# Reshaping a nanobody against a DUF86 protein

The target is a bacterial DUF86 domain-containing protein.

Target sequence: MRDYKLYLSDILESAKKILDYTKNITYDEFMLDSKTIDAVVRNLEIIGEAANKIPEKITALYPEIPWRSMIGMRNLLVHEYFGVSIKIIWETIKRDIPDLIKKIENINL

Starting nanobody, numbered sequentially along the chain: QVQLVESGGGLVQAGGSLRLSCAASGSTSGIIVSGWYRQAPGKQRELVAAIDLNGKTTYADSVKGRFTLSRDNAKNTVYLQMNSLKPEDTAVYYCNVDLYSDYWGQGTQVTVSS

Backbone model:
Amino acid sequence: MRDYKLYLSDILESAKKILDYTKNITYDEFMLDSKTIDAVVRNLEIIGEAANKIPEKITALYPEIPWRSMIGMRNLLVHEYFGVSIKIIWETIKRDIPDLIKKIENINL
Amino acid sequence: QVQLVESGGGLVQAGGSLRLSCAASGSTSGIIVSGWYRQAPGKQRELVAAIDLNGKTTYADSVKGRFTLSRDNAKNTVYLQMNSLKPEDTAVYYCNVDLYSDYWGQGTQVTVSS
Repeated sequence: MRDYKLYLSDILESAKKILDYTKNITYDEFMLDSKTIDAVVRNLEIIGEAANKIPEKITALYPEIPWRSMIGMRNLLVHEYFGVSIKIIWETIKRDIPDLIKKIENINL
Repeated sequence: QVQLVESGGGLVQAGGSLRLSCAASGSTSGIIVSGWYRQAPGKQRELVAAIDLNGKTTYADSVKGRFTLSRDNAKNTVYLQMNSLKPEDTAVYYCNVDLYSDYWGQGTQVTVSS
């Protein structure tokens, strides 16, 4: 079995990539940048896939980390390919991703 | 390689108490999270409690307020204090750690009679 710390590292790395890809751009610029949107979507999917592999003893111990939200976002992106709201993706980037990074870094990796 | 040794189980009447110990030896560097699981006959193994290096804990709803998990970092040992035991707590109890999550010892039997 792969060590869950590697999955946490995958989440953290992908979250940081999302912030890097979208720094210094506006929502209007993001909406028109299909390449950056695709890169962000791919990394959101990686985050959800990795979160789904974290053992219960870890997810139960750190309930402040939004495990279900990460998995839910991935499921939404995979199943709602048409009509996926770019605004929802943007709000995830600006609100949830920075908070996720902070929370994961606090569990002493 | 790590060794995890569970001890402290036994037969106790309902309302009684037991203290389980999980002693880790060998290559214990890098263990951050330790947990107790239990498995009753015919049931799936379930998480009972977990604790990290800083003493943060979580408990299954069925044991909250009755069980307390603590750790002694100097001895690489975690303790599960089980109070107000019920027949439903009857199970084999297993210790498990995050670095070696595929490793399961023999466990320690807890039997609570009515």

Every structure and binding effect described here is computed, with none measured.

## The CDR2 and CDR3 loops

What do K56R, S101E and D102E do to the nanobody? In CDR2, K56 rests on target L61 and Y62, hydrogen-bonds to the L61 backbone and forms a salt bridge with E64. In CDR3, S101 grazes target M1 and K57, while D102 lies against M1.

Predicted binding is improved, and this design becomes the template for the next round. R56 keeps the lysine's contacts, E101 brushes target R2, and E102 pairs with K57, perhaps thanks to glutamate's longer reach. Binder N54 also gains a hydrogen bond to target N108, while V33 leaves I58. No single change can claim the credit.

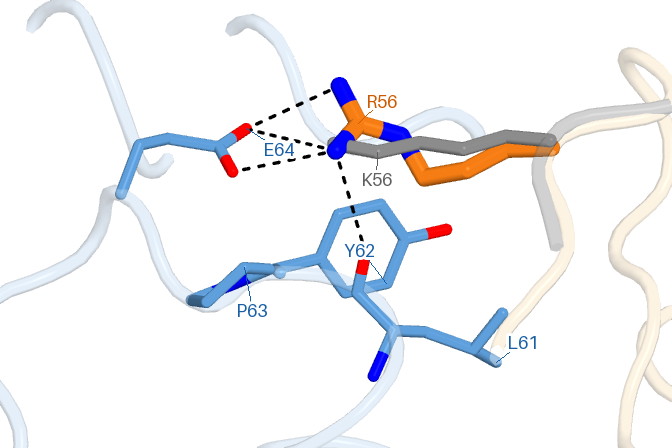
K56R beside target L61, Y62 and E64, with the old side chain gray, the new one orange and the target blue. In every panel, a dashed line is a polar contact in that particular model; the text follows the consensus of the predictions, so the two can differ.

How do D52I, N54S and Y100L fare? Binder D52 and N54 hydrogen-bond to target Y62 and N108 respectively, and Y100 skims R2. Together they are predicted to be very harmful, leaving no reliable binding pose. Isoleucine cannot make aspartate's hydrogen bond, which may contribute.

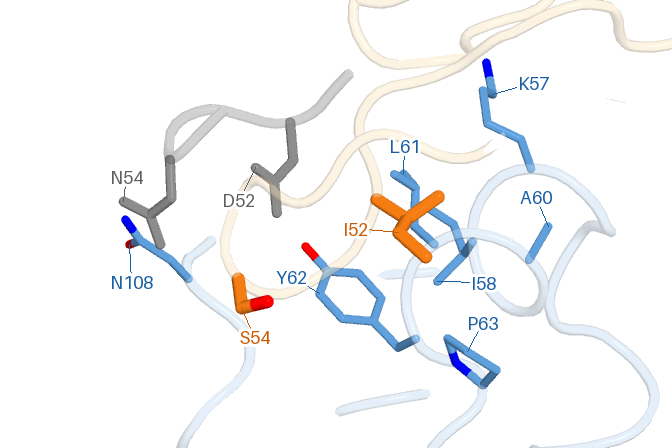
D52I and N54S overlaid on the template's pose, near target Y62 and N108.

What about N54S with R56Y and L99N? N54 bonds to target N108, R56 engages L61, Y62 and E64, and L99 hardly reaches R2. The modelled interaction gets much weaker, and the nanobody's placement becomes uncertain. One plausible cost is the positive charge facing E64.

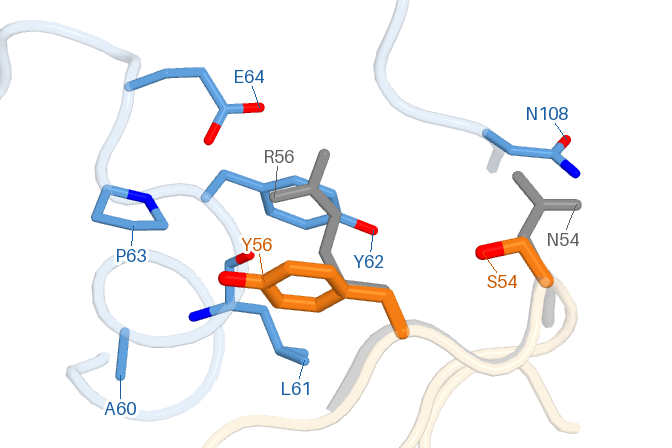
R56Y and N54S on the template's pose, with target L61, E64 and N108.

Where do L53I, N96G and D98H lead? L53 grazes target N108, N96 hydrogen-bonds to K57, and D98 both hydrogen-bonds to Y4 and forms a salt bridge with K57. The result is a large predicted loss, without a dependable structure. Stripping polar partners from that lysine is a likely cause.

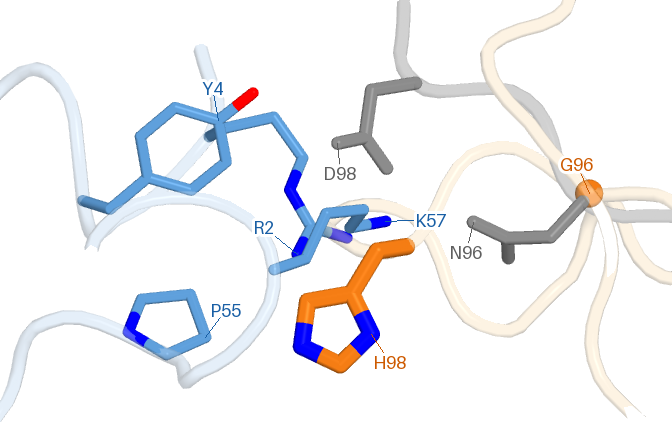
D98H and N96G superimposed on the template's pose, near target Y4 and K57.

What happens with D52Y, L53H and Y100F? D52 bonds to target Y62, whereas L53 and Y100 only brush N108 and R2. Predicted binding is sharply reduced, and no clear pose emerges. A bulky ring at 52 might crowd the interface, though the changes cannot be separated.

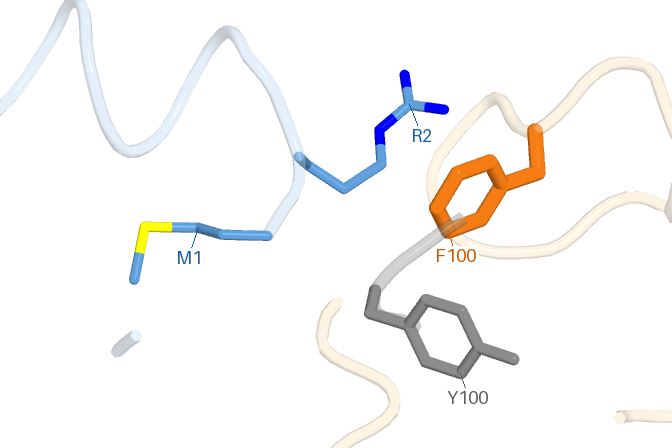
Y100F placed on the template's pose, beside target M1 and R2.

## Binder positions 98 and 58 and their neighbors

What does D98L do alone? The aspartate sits against target Y4, hydrogen-bonds to it and pairs with K57. This change is predicted to be strongly deleterious, and the complex loses its defined arrangement. Leucine is roughly similar in shape but has neither charge nor hydrogen-bonding atoms in its side chain, so polar chemistry probably matters here.

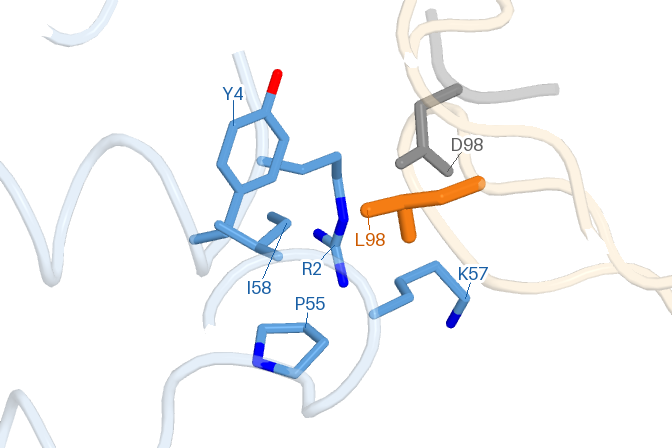
D98L among target R2, Y4 and K57.

How does the template respond to D52S, N54H and T58E? D52 and N54 bond to target Y62 and N108, while T58 rests on A60 and L61 and hydrogen-bonds to the A60 backbone. The modelled interaction is far weaker, with no trustworthy pose. All the replaced residues were hydrogen-bonding, and their substitutes may not fit the same geometry.

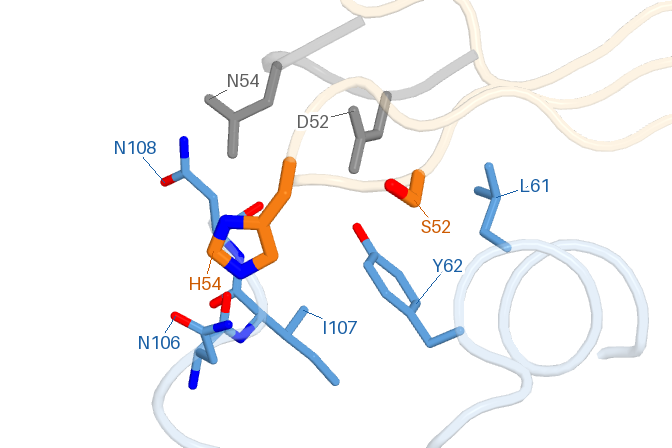
N54H and D52S laid over the template's pose, near target Y62 and N108.

And N54H with T58M and N96Q? The original side chains hydrogen-bond to target N108, the A60 backbone and K57, in that order. The set is predicted to be harmful, and its placement is unresolved. Methionine lacks threonine's hydroxyl, and glutamine may be too long to copy asparagine's bond.

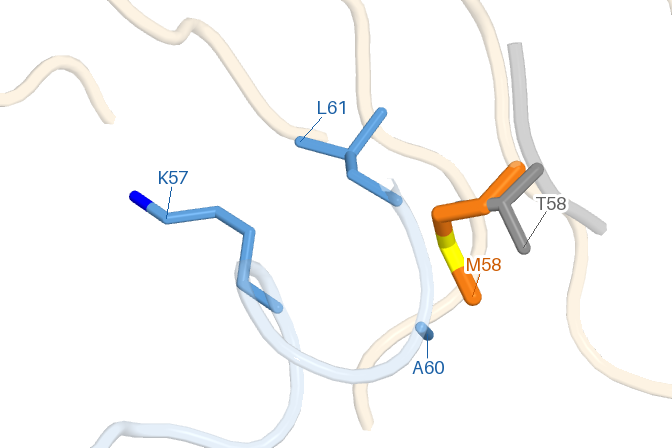
T58M next to target K57, A60 and L61.

What does D98P make of the aspartate's site between target Y4 and K57? Predicted binding is greatly reduced, and the nanobody finds no settled position. Proline, like leucine, removes the carboxylate, and it may also distort the loop.

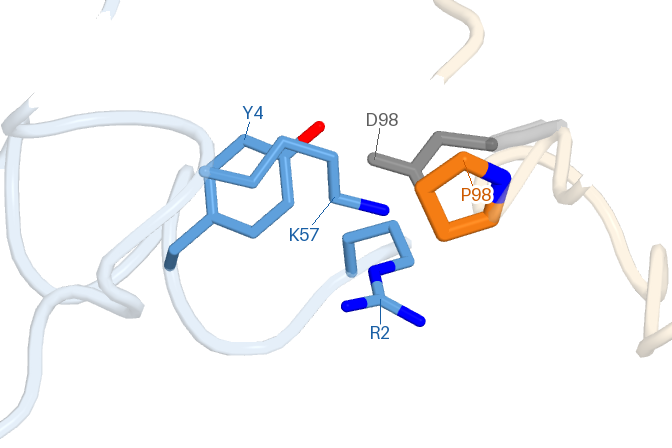
D98P on the template's pose, with target R2, Y4 and K57.

What comes of V33Q, T58I and E102Q? In CDR1, V33 lies against target K57 and L61, while T58 contacts A60 and L61, and E102 pairs with K57. A large predicted loss follows, again without a credible pose. A greasy contact, a hydroxyl and a negative charge all go at once, and any could be responsible.

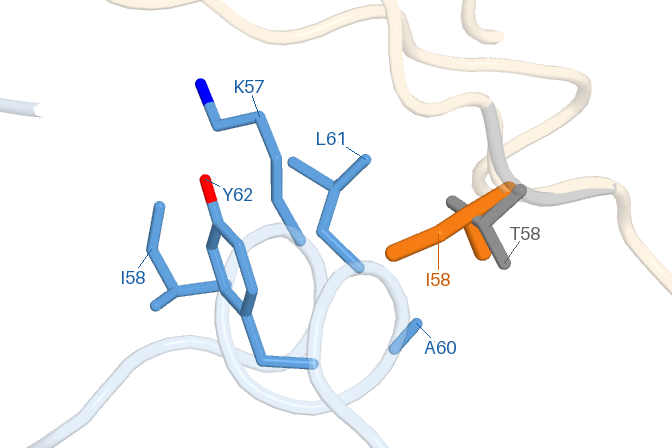
T58I overlaid on the template's pose, near target A60 and L61.

## The CDR3 tip and the start of CDR2

What is the effect of Y100D, where the tyrosine only skims target R2? It is predicted to be beneficial and joins the template. D100 merely brushes M1 and R2, so direct contacts explain little. An extra negative charge probably suits the positive surroundings of the target's N-terminus.

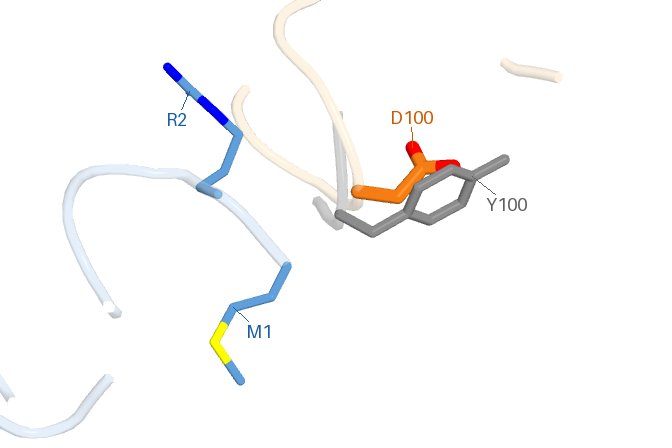
Y100D beside target M1 and R2.

How does A50P fare, replacing an alanine that rests on target L61? The modelled interaction gets weaker. P50 touches both K57 and L61, so the contacts do not account for the loss.

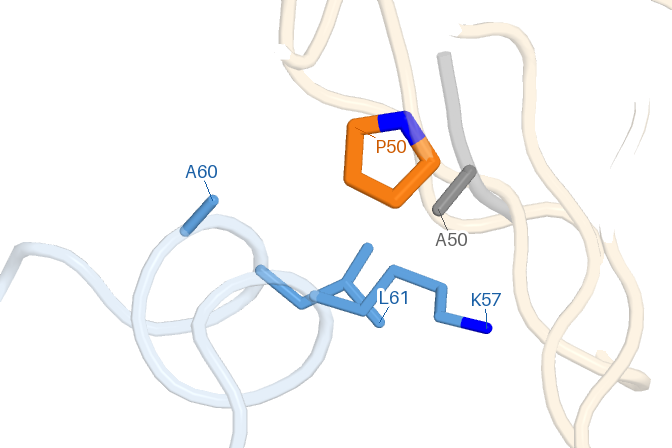
A50P near target K57, A60 and L61.

What about N54D, given that N54 now only grazes target N108? The change is predicted to be neutral and is not kept. D54 sits against N108 and hydrogen-bonds to it, but the cost of pulling a charged group from water may offset that bond.

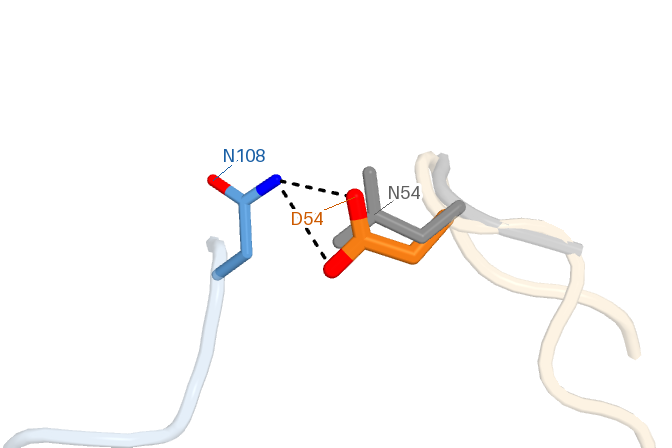
N54D with target N108.

What do L99F, D100T and E101P do together? All the old residues lightly touch target R2, and D100 also brushes M1. They are predicted to be very harmful, leaving the pose in doubt. The loop sheds negative charge and gains a rigid proline, either of which could matter despite the sparse contacts.

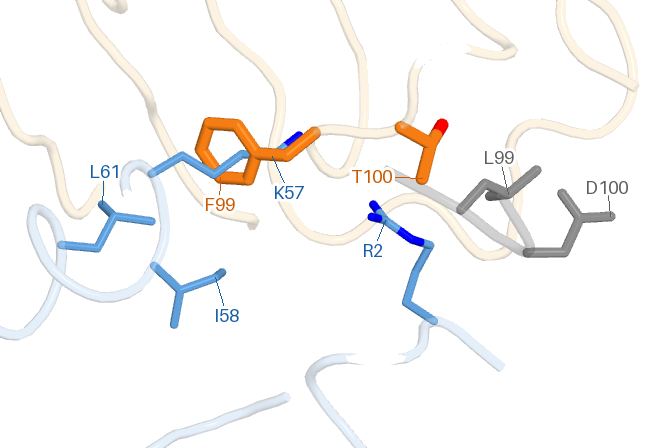
L99F and D100T superimposed on the template's pose, near target R2 and K57.

How does D100H compare with the aspartate that brushes target M1 and R2? Predicted binding is reduced. H100 still grazes R2 and binder I32 gains contact with target K5, but binder D98 loses a salt bridge it makes to R2 in this template. Like the comparison with tyrosine, this suggests that negative charge helps at 100.

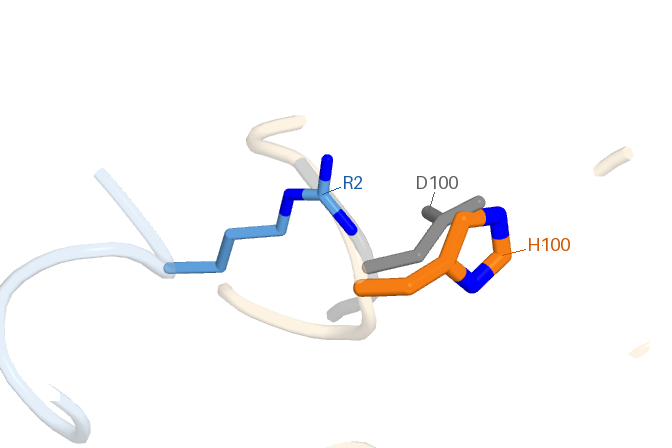
D100H beside target R2.

What happens when A50P comes with L53R and L99G? A50 rests on target L61, while L53 and L99 scarcely reach N108 and R2. The modelled interaction gets stronger, and all three changes enter the template.

P50 stays on L61, G99 skims M1 and R2, and R53 hydrogen-bonds to the backbone of L109, the target's last residue. Binder D52 gives up its bond to Y62 and settles against L109, T58 reaches P63, and D98 loses its bonds to R2 and Y4. Since A50P alone was a predicted loss, the gain probably depends on its companions, perhaps through arginine's hold on the chain end.

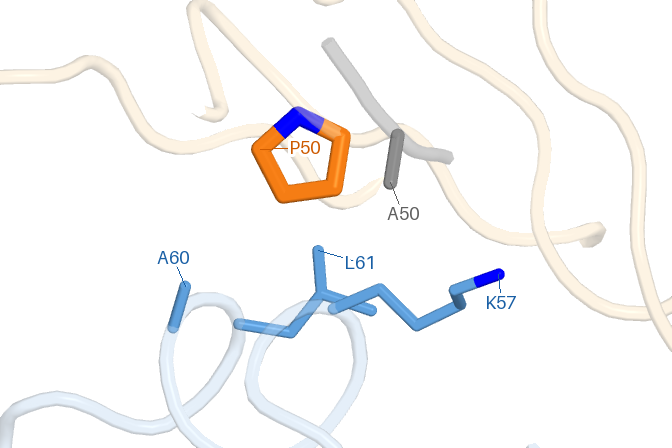
A50P with target K57, A60 and L61.

Where do T57L, D98F and G99Y take this template? Binder T57 grazes target L61, and G99 brushes M1 and R2. D98 now lies against target M1 and K57, bonding to the M1 backbone and pairing with the lysine. The combination is predicted to be deleterious. F98 rests on target Y4 and K57, while binder L57 and Y99 remain marginal. The ring's packing probably cannot replace the carboxylate's bonds.

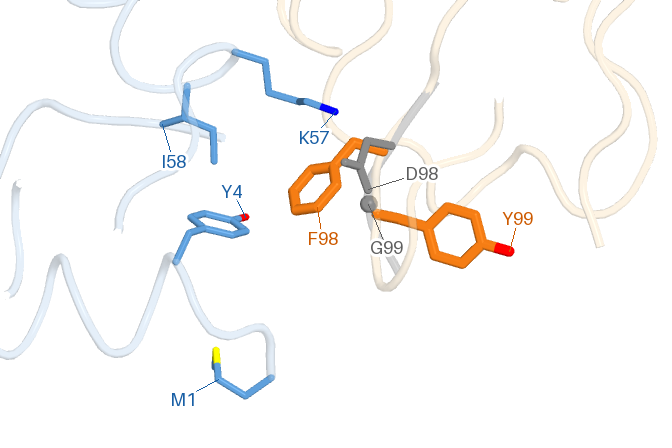
D98F and G99Y near target M1, Y4 and K57.

What does P50F do where proline meets target L61? It brings a predicted loss. F50 touches K57 and L61, and binder L47, D52 and D100 gain contacts with target K57, Y62 and K5. However, binder I32, V33 and D52 lose their packing on Y4, K57 and L109, suggesting that the large ring shifts the whole interface.

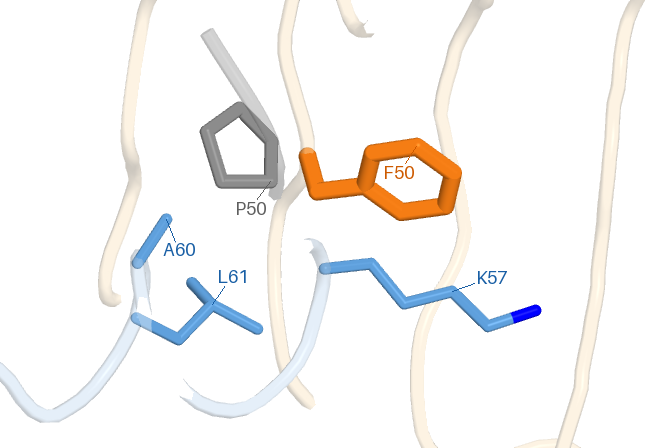
P50F against target K57, A60 and L61.

## What this target wants

The best design carries A50P, L53R, K56R, L99G, Y100D, S101E and D102E. Its predicted binding is much improved over the start, with a confidently modelled interface.

Final nanobody: QVQLVESGGGLVQAGGSLRLSCAASGSTSGIIVSGWYRQAPGKQRELVAPIDRNGRTTYADSVKGRFTLSRDNAKNTVYLQMNSLKPEDTAVYYCNVDGDEEYWGQGTQVTVSS

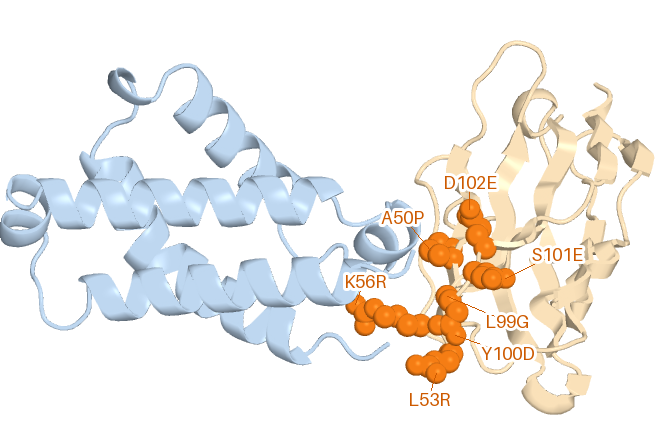
The final complex, with the target pale blue, the binder pale orange and side chains that differ from the start as orange spheres.

The predictions favor an acidic CDR3 facing target M1, R2 and K57. Binder D98 has the clearest support, joined by N96 and E102 at that lysine, and aspartate is preferred at 100 despite little direct contact.

Around target L61, they favor compact side chains at binder 33 and 50, threonine at 58 bonding to the A60 backbone, and arginine at 56 reaching E64. At the target's C-terminus, binder I32 and D52 rest on L109 and R53 bonds to its backbone, while 54 accepts asparagine or aspartate beside N108. Many of these residues changed only in groups, so their individual worth is less certain.

The predictions argue against nonpolar residues at 98, removing acidic side chains from CDR3, and a bulky ring at 50. Proline at 50 is supported only alongside R53 and G99.